Client: The target is an ArsR family transcriptional regulator from an unclassified Geomicrobium, possibly just one domain of it.

Target sequence: MNPTAVFKALADDTRRQMIEMLRERNHSAGEFAAVFNMSKPSITNHLNILHGANLVYREKKGQYVIYSLNMTLLQEAMLWLQKMSKGDEQ

Starting nanobody, numbered sequentially along the chain: QVQLVESGGGLVQAGASLRLSCAASGSISSRGSYVMGWYRQAPGKQRELVAAILNAIDFENYADSVKGRFTISRDRAKNMVYLQMNSLKPEDTAVYYCNFKEFSYVDDEESWGQGTQVTVSS

Predicted complex (target, then binder):
């Protein structure tokens, strides 16, 4: 887990909302573009930031690219914050 | 083709509430995903998103200017979408449009309603 990349990726309200949606089910870029009323390139930039932080997986299914949440990484980030809040343990 | 009919607009005083309704009819994919939403356009301004709901998971998105005051909801059985507008401000004065966007391989399929006027007096 790269904490800098993860926290930079989560520092945006749109990207946090994308994570909320992905907790419910997988989504395509088109679904994100429509619900946020953003262009496909703008949505793709957000998704690339999430993917670069390993917060999402992407899979081509036919002509669509489907994104899914990497819950394991989110759980690792939570544990890292918990460890930091206790102020000691390595 | 999806047809949209809005209702519920009107003239109200600041602080009042209104509920807009949008009836969707026509060929709505039962297997697909779609977004219904509300946009508004004030004179001399661009049309802007107010609220949207993704049918598959009922995910709601709101413009910052209306968060906490407006609520989008839907009746899945009747293909209705609603906008409950509380604590209305003069800045909310606009024509409100219902929007339907269906996800397929072709992302640009969408329909608009005719619009309903909302006027909020100070």
């Amino acid at each position: 887990m790269n904490p800098t990349a993860v926290f930079k990726a989560l520092a945006d309200d749109t990207r946090r909302q994308m994570i909320e949606m992905l907790r419910e089910r997988n989504h395509s870029a088109g679904e994100f573009a429509a619900v946020f009323n953003m262009s496909k390139p703008s949505i793709t930039n957000h998704l690339n930031i999430l993917h670069g932080a390993n917060l999402v997986y992407r899979e081509k299914k036919g002509q669509y690219v489907i994104y899914s949440l990497n819950m394991t990484l989110l759980q690792e980030a939570m544990l890292w914050l918990q460890k930091m809040s206790k102020g000691d343990e390595q | 083709q999806v047809q949209l009919v809005e209702s519920g607009g009107g003239l109200v005083q600041a602080g009042a509430s209104l509920r807009l309704s949008c009836a969707a009819s026509g060929s709505i994919s039962s297997r697909g995903s779609y977004v219904m939403g509300w946009y508004r356009q004030a004179p001399g301004k661009q049309r802007e998103l107010v609220a949207a709901i993704l049918n598959a998971i009922d995910f709601e998105n709101y413009a910052d200017s209306v968060k906490g005051r407006f609520t989008i909801s839907r009746d899945r059985a009747k293909n209705m979408v609603y906008l409950q507008m509380n604590s209305l401000k003069p800045e909310d004065t606009a024509v409100y449009y219902c929007n339907f966007k269906e996800f397929s391989y072709v992302d640009d399929e969408e329909s608009w309603g005719q619009g309903t006027q909302v006027t909020v007096s100070s």

Consultant: All structures and binding outcomes here are computed predictions rather than measurements.

Client: After L54V, does the binder attach to the target better than before?

Consultant: No, it is predicted to attach less well. The swap shortens a greasy side chain in CDR2. Neither the starting design nor this variant has a dependable pose, so no contact can explain the drop.

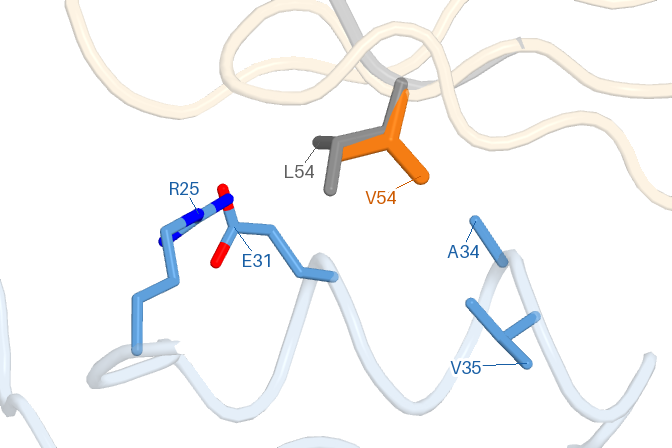
L54V near target Arg25, Glu31, Ala34 and Val35, with the old binder laid onto the new pose, the old side chain gray, the new one orange and target residues blue. These views use one predicted model apiece and draw its polar contacts as dashes; only those that persist from model to model count as bonds in the text.

Client: True or false: N61L would boost affinity.

Consultant: False; predicted affinity goes down. A polar amide in CDR2 gives way to a hydrocarbon, but the binder's placement remains too uncertain to say why that hurts.

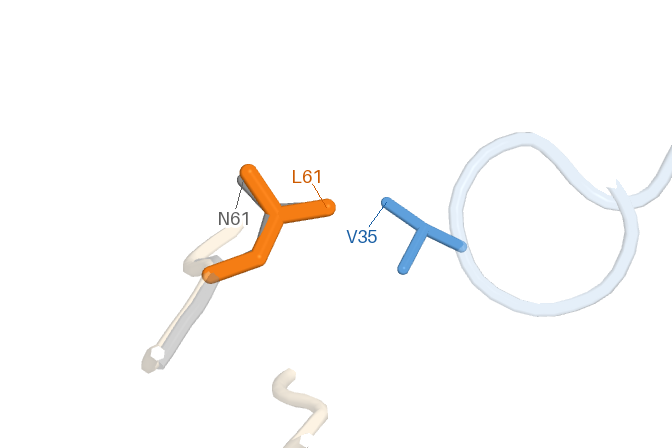
N61L near target Val35, with the old binder laid onto the new pose.

Client: Is F59V together with S104W a neutral change?

Consultant: No, it is predicted to be detrimental. CDR2 loses an aromatic ring while CDR3 gains one. There is still no reliable pose, and the two effects cannot be separated. We keep the starting design.

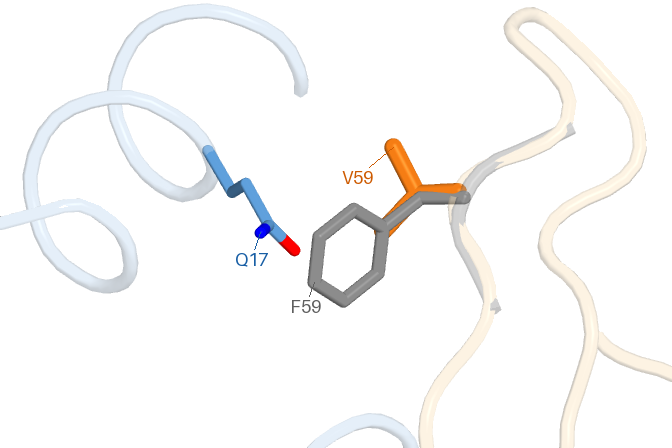
F59V near target Gln17, with the old binder laid onto the new pose.

Client: Characterise the binding outcome of S33R.

Consultant: Greatly improved binding is predicted, and a well-defined complex emerges. The new arginine in CDR1 forms a salt bridge with target Glu31 and lies against that residue and Ile66. It also hydrogen bonds to the target's Tyr64 and Asn26, including the Asn26 backbone.

Arginine is long, and its flat, charged tip can donate several hydrogen bonds at once. That probably anchors the binder, despite the positive charge of target Arg25 nearby. This variant becomes the best design so far.

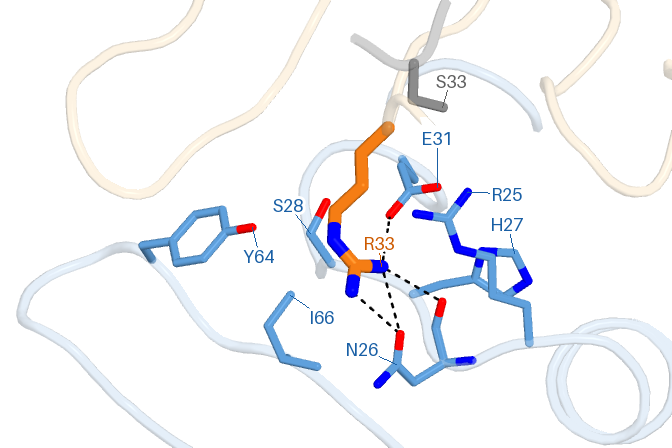
S33R with target Arg25, Asn26, Glu31, Tyr64 and Ile66.

Client: Is R33K a gain or a loss?

Consultant: A large predicted loss, and the binder no longer settles in a clear position. Lysine keeps the positive charge but ends in a single amino group. I infer that charge alone is insufficient, and that arginine's broader tip is needed to engage target Glu31, Asn26 and Tyr64 together.

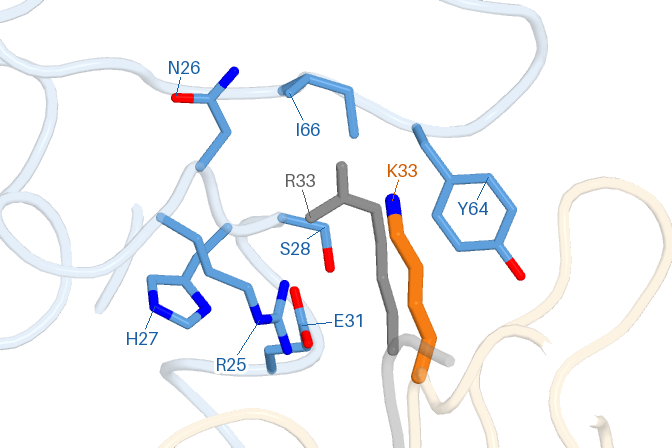
R33K with target Arg25, Asn26, Glu31, Tyr64 and Ile66.

Client: Does D108A make the binder bind better?

Consultant: No, modelled binding is far worse, and the pose becomes uncertain. Binder Asp108, in CDR3, has no consistent contact with the target at this stage, so the contacts don't explain it. Its carboxylate might help shape the loop, but that is a guess.

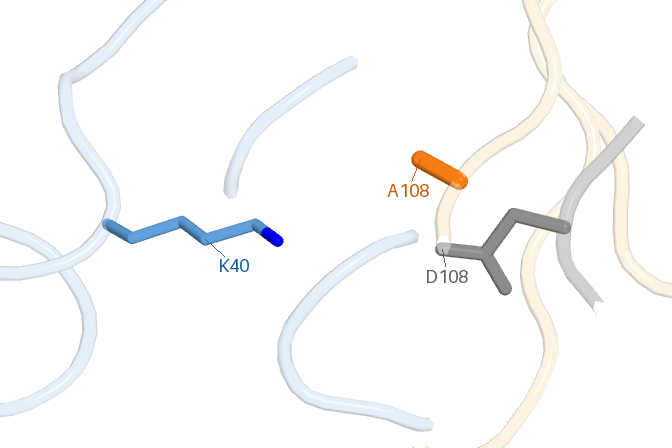
D108A near target Lys40.

Client: After A56P, does the binder attach better?

Consultant: Yes, it is predicted to attach better. In CDR2, both alanine and proline rest against target Arg25. The new contacts appear elsewhere: binder Arg33 now also leans on Arg25, and binder Leu54 reaches target Val35. Proline restricts the backbone, so it may hold the loop in a shape that seats the binder more snugly. A56P joins S33R in the best design so far.

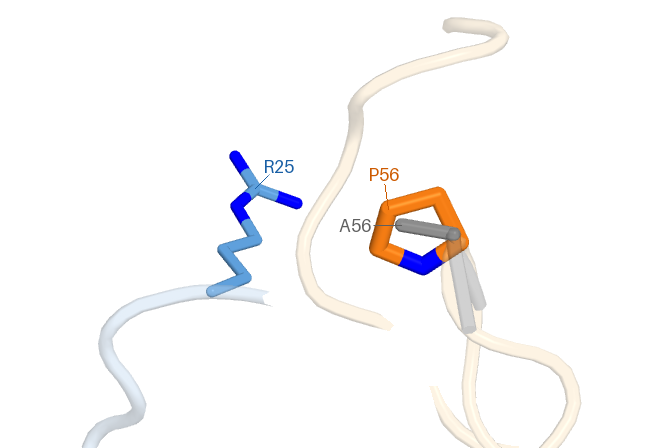
A56P beside target Arg25.

Client: True or false: L54A would boost affinity.

Consultant: False; computed affinity falls steeply, and no trustworthy pose remains. Binder Leu54 fits against Glu31 and Val35 on a target helix, and alanine's methyl group is probably too short to fill that space. The earlier valine points the same way, though it is weaker evidence without a defined complex.

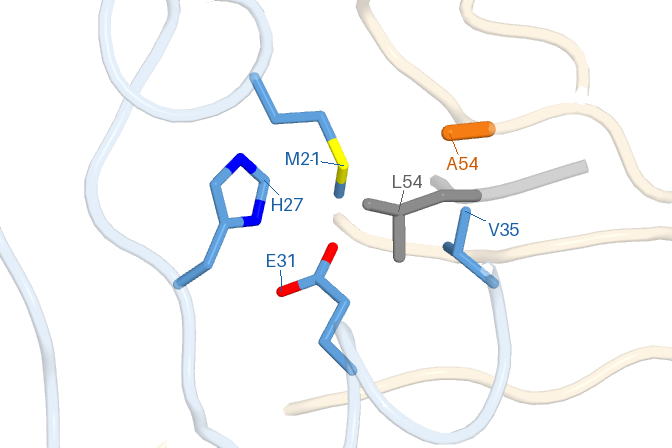
L54A with target Met21, His27, Glu31 and Val35.

Client: Is I57Q with S104P a neutral change?

Consultant: No, the prediction is strongly detrimental, with the binder's placement in doubt. Ile57 in CDR2 nestles against target Met21, Glu24 and His27, while Ser104 in CDR3 only grazes target Tyr64. Glutamine makes a hydrophobic contact polar, and proline constrains the backbone and removes its hydrogen bond donor. Either could be responsible.

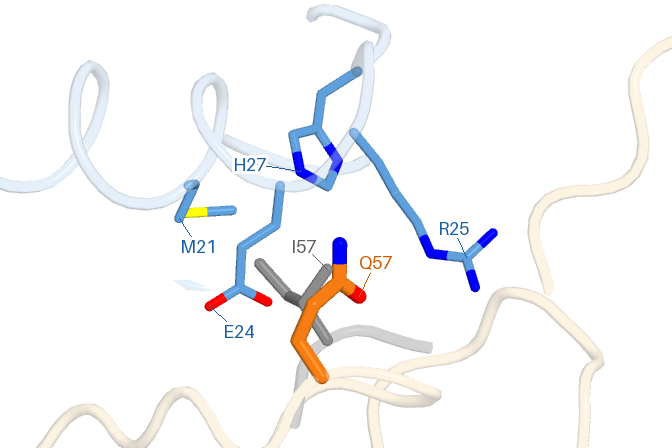
I57Q with target Met21, Glu24, Arg25 and His27.

Client: Characterise the outcome of S104Q.

Consultant: Severely impaired binding is predicted. Yet where serine only brushes target Tyr64, glutamine makes a backbone hydrogen bond to it. Binder Phe103 also gains packing with Tyr64, binder Asp108 hydrogen bonds to it, and binder Asn61 meets target Phe36. These contacts don't account for the loss, a reminder that extra contacts need not make a better design.

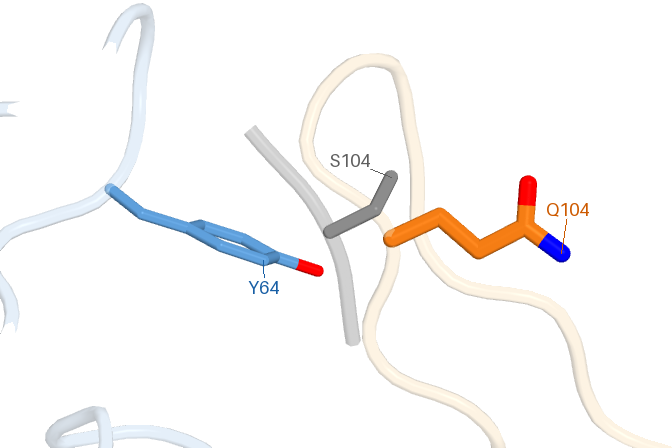
S104Q beside target Tyr64.

Client: Is R33G a gain or a loss?

Consultant: A heavy loss in the prediction, leaving no clear binding arrangement. Glycine has no side chain to replace arginine's salt bridge with target Glu31, its hydrogen bonds to Asn26 and Tyr64, or its packing with Arg25 and Ile66. That fits Arg33 serving as an anchor.

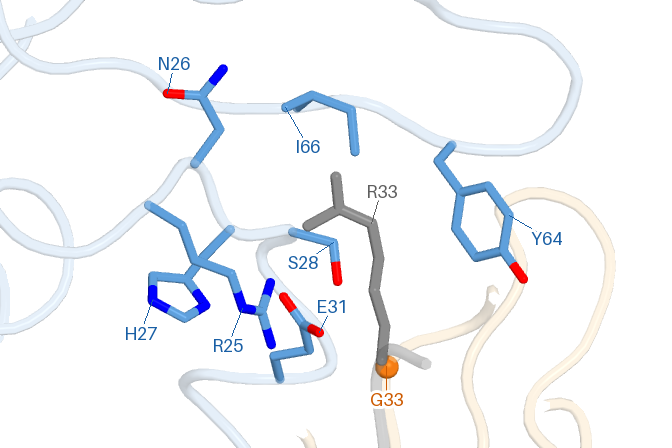
R33G with target Arg25, Asn26, Glu31, Tyr64 and Ile66.

Client: Does F59S make it bind better?

Consultant: No, it is expected to bind much worse, and the pose is no longer reliable. The ring of Phe59, in CDR2, covers a largely greasy patch made of target Gln17, Met21, Val35 and Phe36. Small, polar serine would presumably leave that patch uncovered.

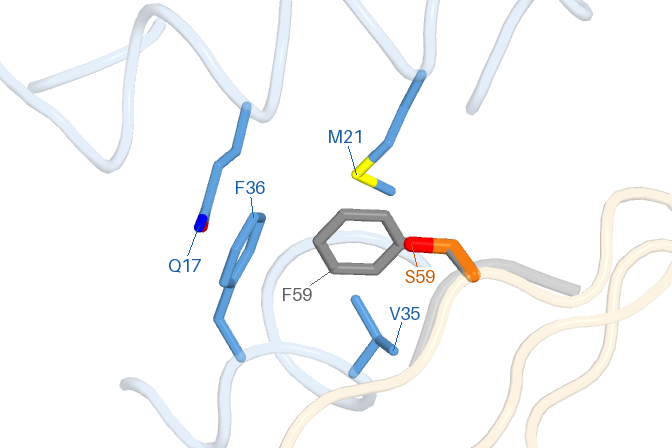
F59S laid onto the earlier design's pose, with target Gln17, Met21, Val35 and Phe36.

Client: After F103N and Y105N together, does the binder attach better?

Consultant: No, predicted attachment is far weaker, without a settled pose. Both swaps replace an aromatic ring in CDR3 with a small amide. Binder Phe103 lies over target Gly30, Glu31 and Ala34, and binder Tyr105 sits against target Tyr64. Lost packing is a plausible cause, but this pair alone cannot show which ring matters.

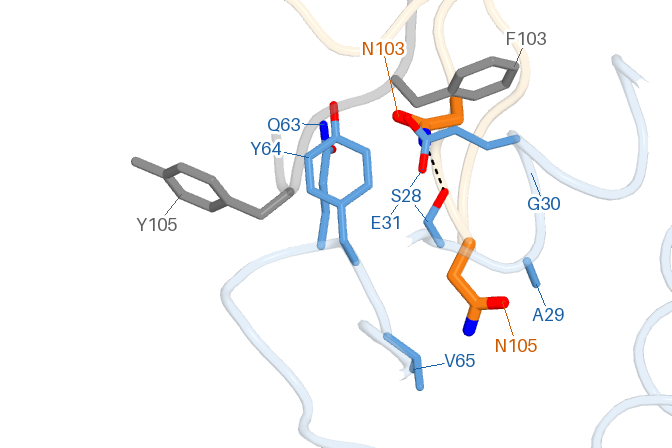
F103N and Y105N with target Gly30, Glu31, Gln63 and Tyr64.

Client: True or false: F103M would boost affinity.

Consultant: False; predicted affinity drops sharply, and the complex becomes ill defined. Methionine is still hydrophobic, but it is flexible and has no flat face. Target Gly30 and Ala34 have little side chain bulk, so this stretch of helix probably suits a rigid ring that can lie close against it.

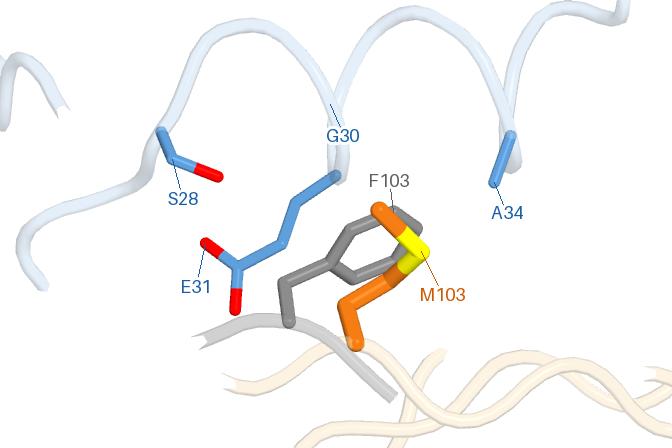
F103M with target Ser28, Gly30, Glu31 and Ala34.

Client: Is Y105E with D107E a neutral change?

Consultant: No, it is predicted to be beneficial. Both swaps are in CDR3. Where binder Tyr105 touches only target Tyr64, Glu105 lies against both Tyr64 and Lys61, and its backbone hydrogen bonds to the backbone of target Gln63. Binder Glu107 just brushes Gln63, whereas Asp107 has no lasting contact.

An acidic side chain may suit the neighbourhood of Lys61, although no salt bridge is seen. Position 105 changes more visibly, but neither swap can take the credit alone. Both carry forward into the best design so far.

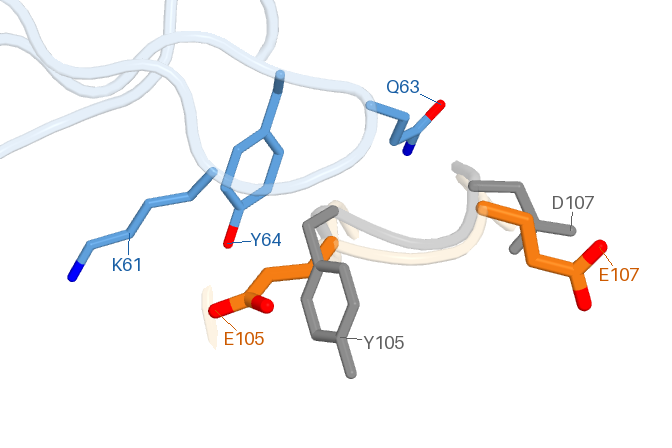
Y105E and D107E with target Lys61, Gln63 and Tyr64.

Client: Characterise the outcome of F59H.

Consultant: Impaired binding is predicted. Histidine keeps the packing with target Gln17 and Met21 and adds a hydrogen bond to Gln17, but it loses phenylalanine's contacts with target Val35 and Phe36. The polar bond apparently does not repay the lost hydrophobic cover. As with serine, a smaller, more polar residue seems a poor match for this patch.

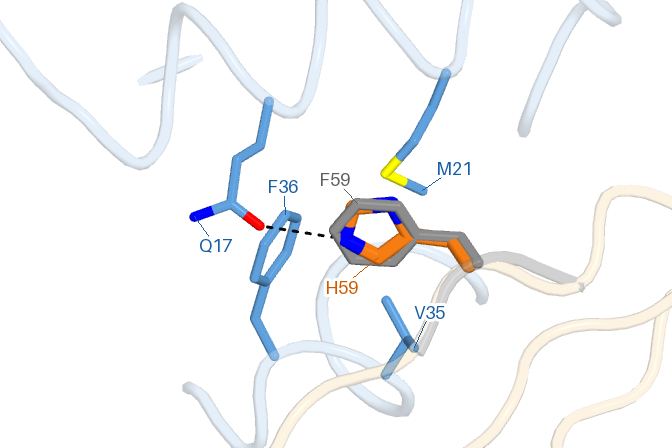
F59H with target Gln17, Met21, Val35 and Phe36.

Client: Is R33S a gain or a loss?

Consultant: A large predicted loss. The original serine manages a hydrogen bond to target Glu31, but the salt bridge, the bonds to Asn26 and Tyr64 and arginine's packing all go. Binder Arg31 also loses its backbone hydrogen bond to target Arg25, and binder Glu105 comes away from Lys61, though binder Ile57 picks up contact with Arg25. Even with the later swaps in place, the interface seems to depend on Arg33.

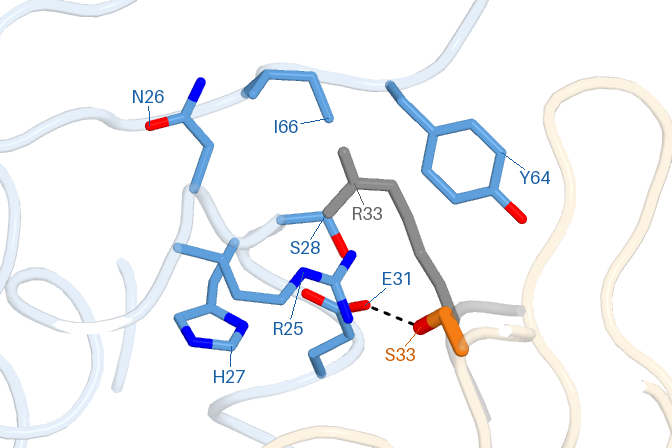
R33S with target Arg25, Asn26, Glu31, Tyr64 and Ile66.

Client: Does F103N by itself make the binder bind better?

Consultant: No, computed binding is far worse, and the pose cannot be trusted. In this design binder Phe103 spans target Gly30, Glu31, Ala34 and Tyr64, an area asparagine is probably too small and polar to cover. This swap is damaging without Y105N and, like methionine, it points to a need for the ring.

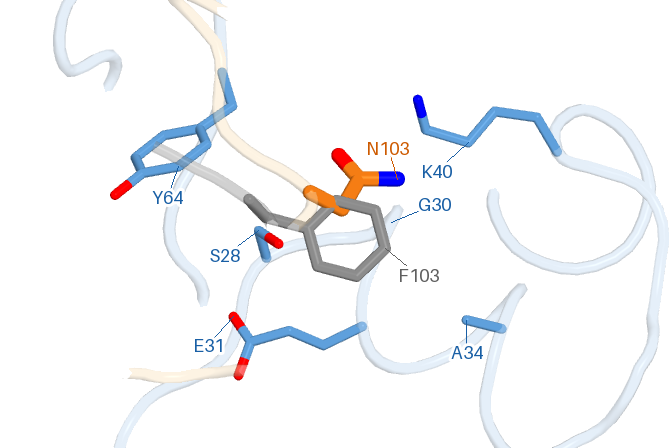
F103N laid onto the earlier design's pose, with target Gly30, Glu31, Ala34 and Tyr64.

Client: Which design is best overall?

Consultant: The one carrying S33R, A56P, Y105E and D107E. It is predicted to bind far better than the start, with a confidently modelled interface.

Final sequence: QVQLVESGGGLVQAGASLRLSCAASGSISSRGRYVMGWYRQAPGKQRELVAAILNPIDFENYADSVKGRFTISRDRAKNMVYLQMNSLKPEDTAVYYCNFKEFSEVEDEESWGQGTQVTVSS

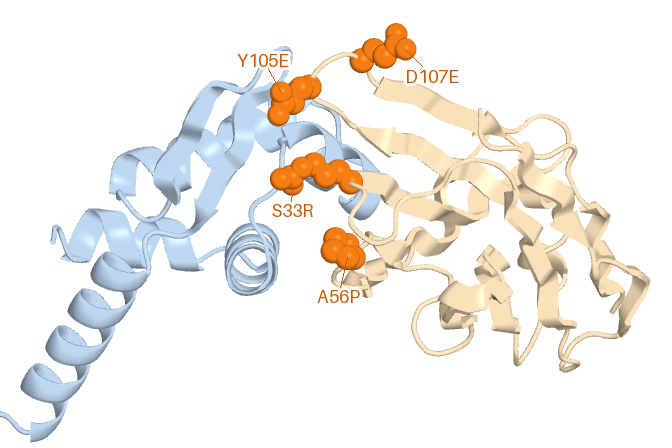
The whole final complex, with the target pale blue, the binder pale orange and the side chains that differ from the start as orange spheres.

Client: What does this target want from a binder?

Consultant: Above all, the predictions favor arginine at binder position 33, linking target Glu31, Asn26 and Tyr64. Lysine, glycine and serine all fall far short.

Around that anchor they favor hydrophobic cover: Phe59 over target Met21, Val35 and Phe36, Leu54 against Glu31 and Val35, and Phe103 flat on Gly30 and Ala34. Binder Ile57 adds packing at Met21 and His27, though its value is not isolated. They also favor Pro56 beside target Arg25, and Glu105 with Glu107, as a pair, by the target's Lys61 to Tyr64 turn.

They argue against shrinking Leu54, putting smaller polar residues at position 59, or giving up the ring at 103. Binder Ser104 and Asp108 also look best left alone. Both hydrogen bond to target Gln63 in the final design, and swapping them is predicted to be costly even when they appear to touch almost nothing.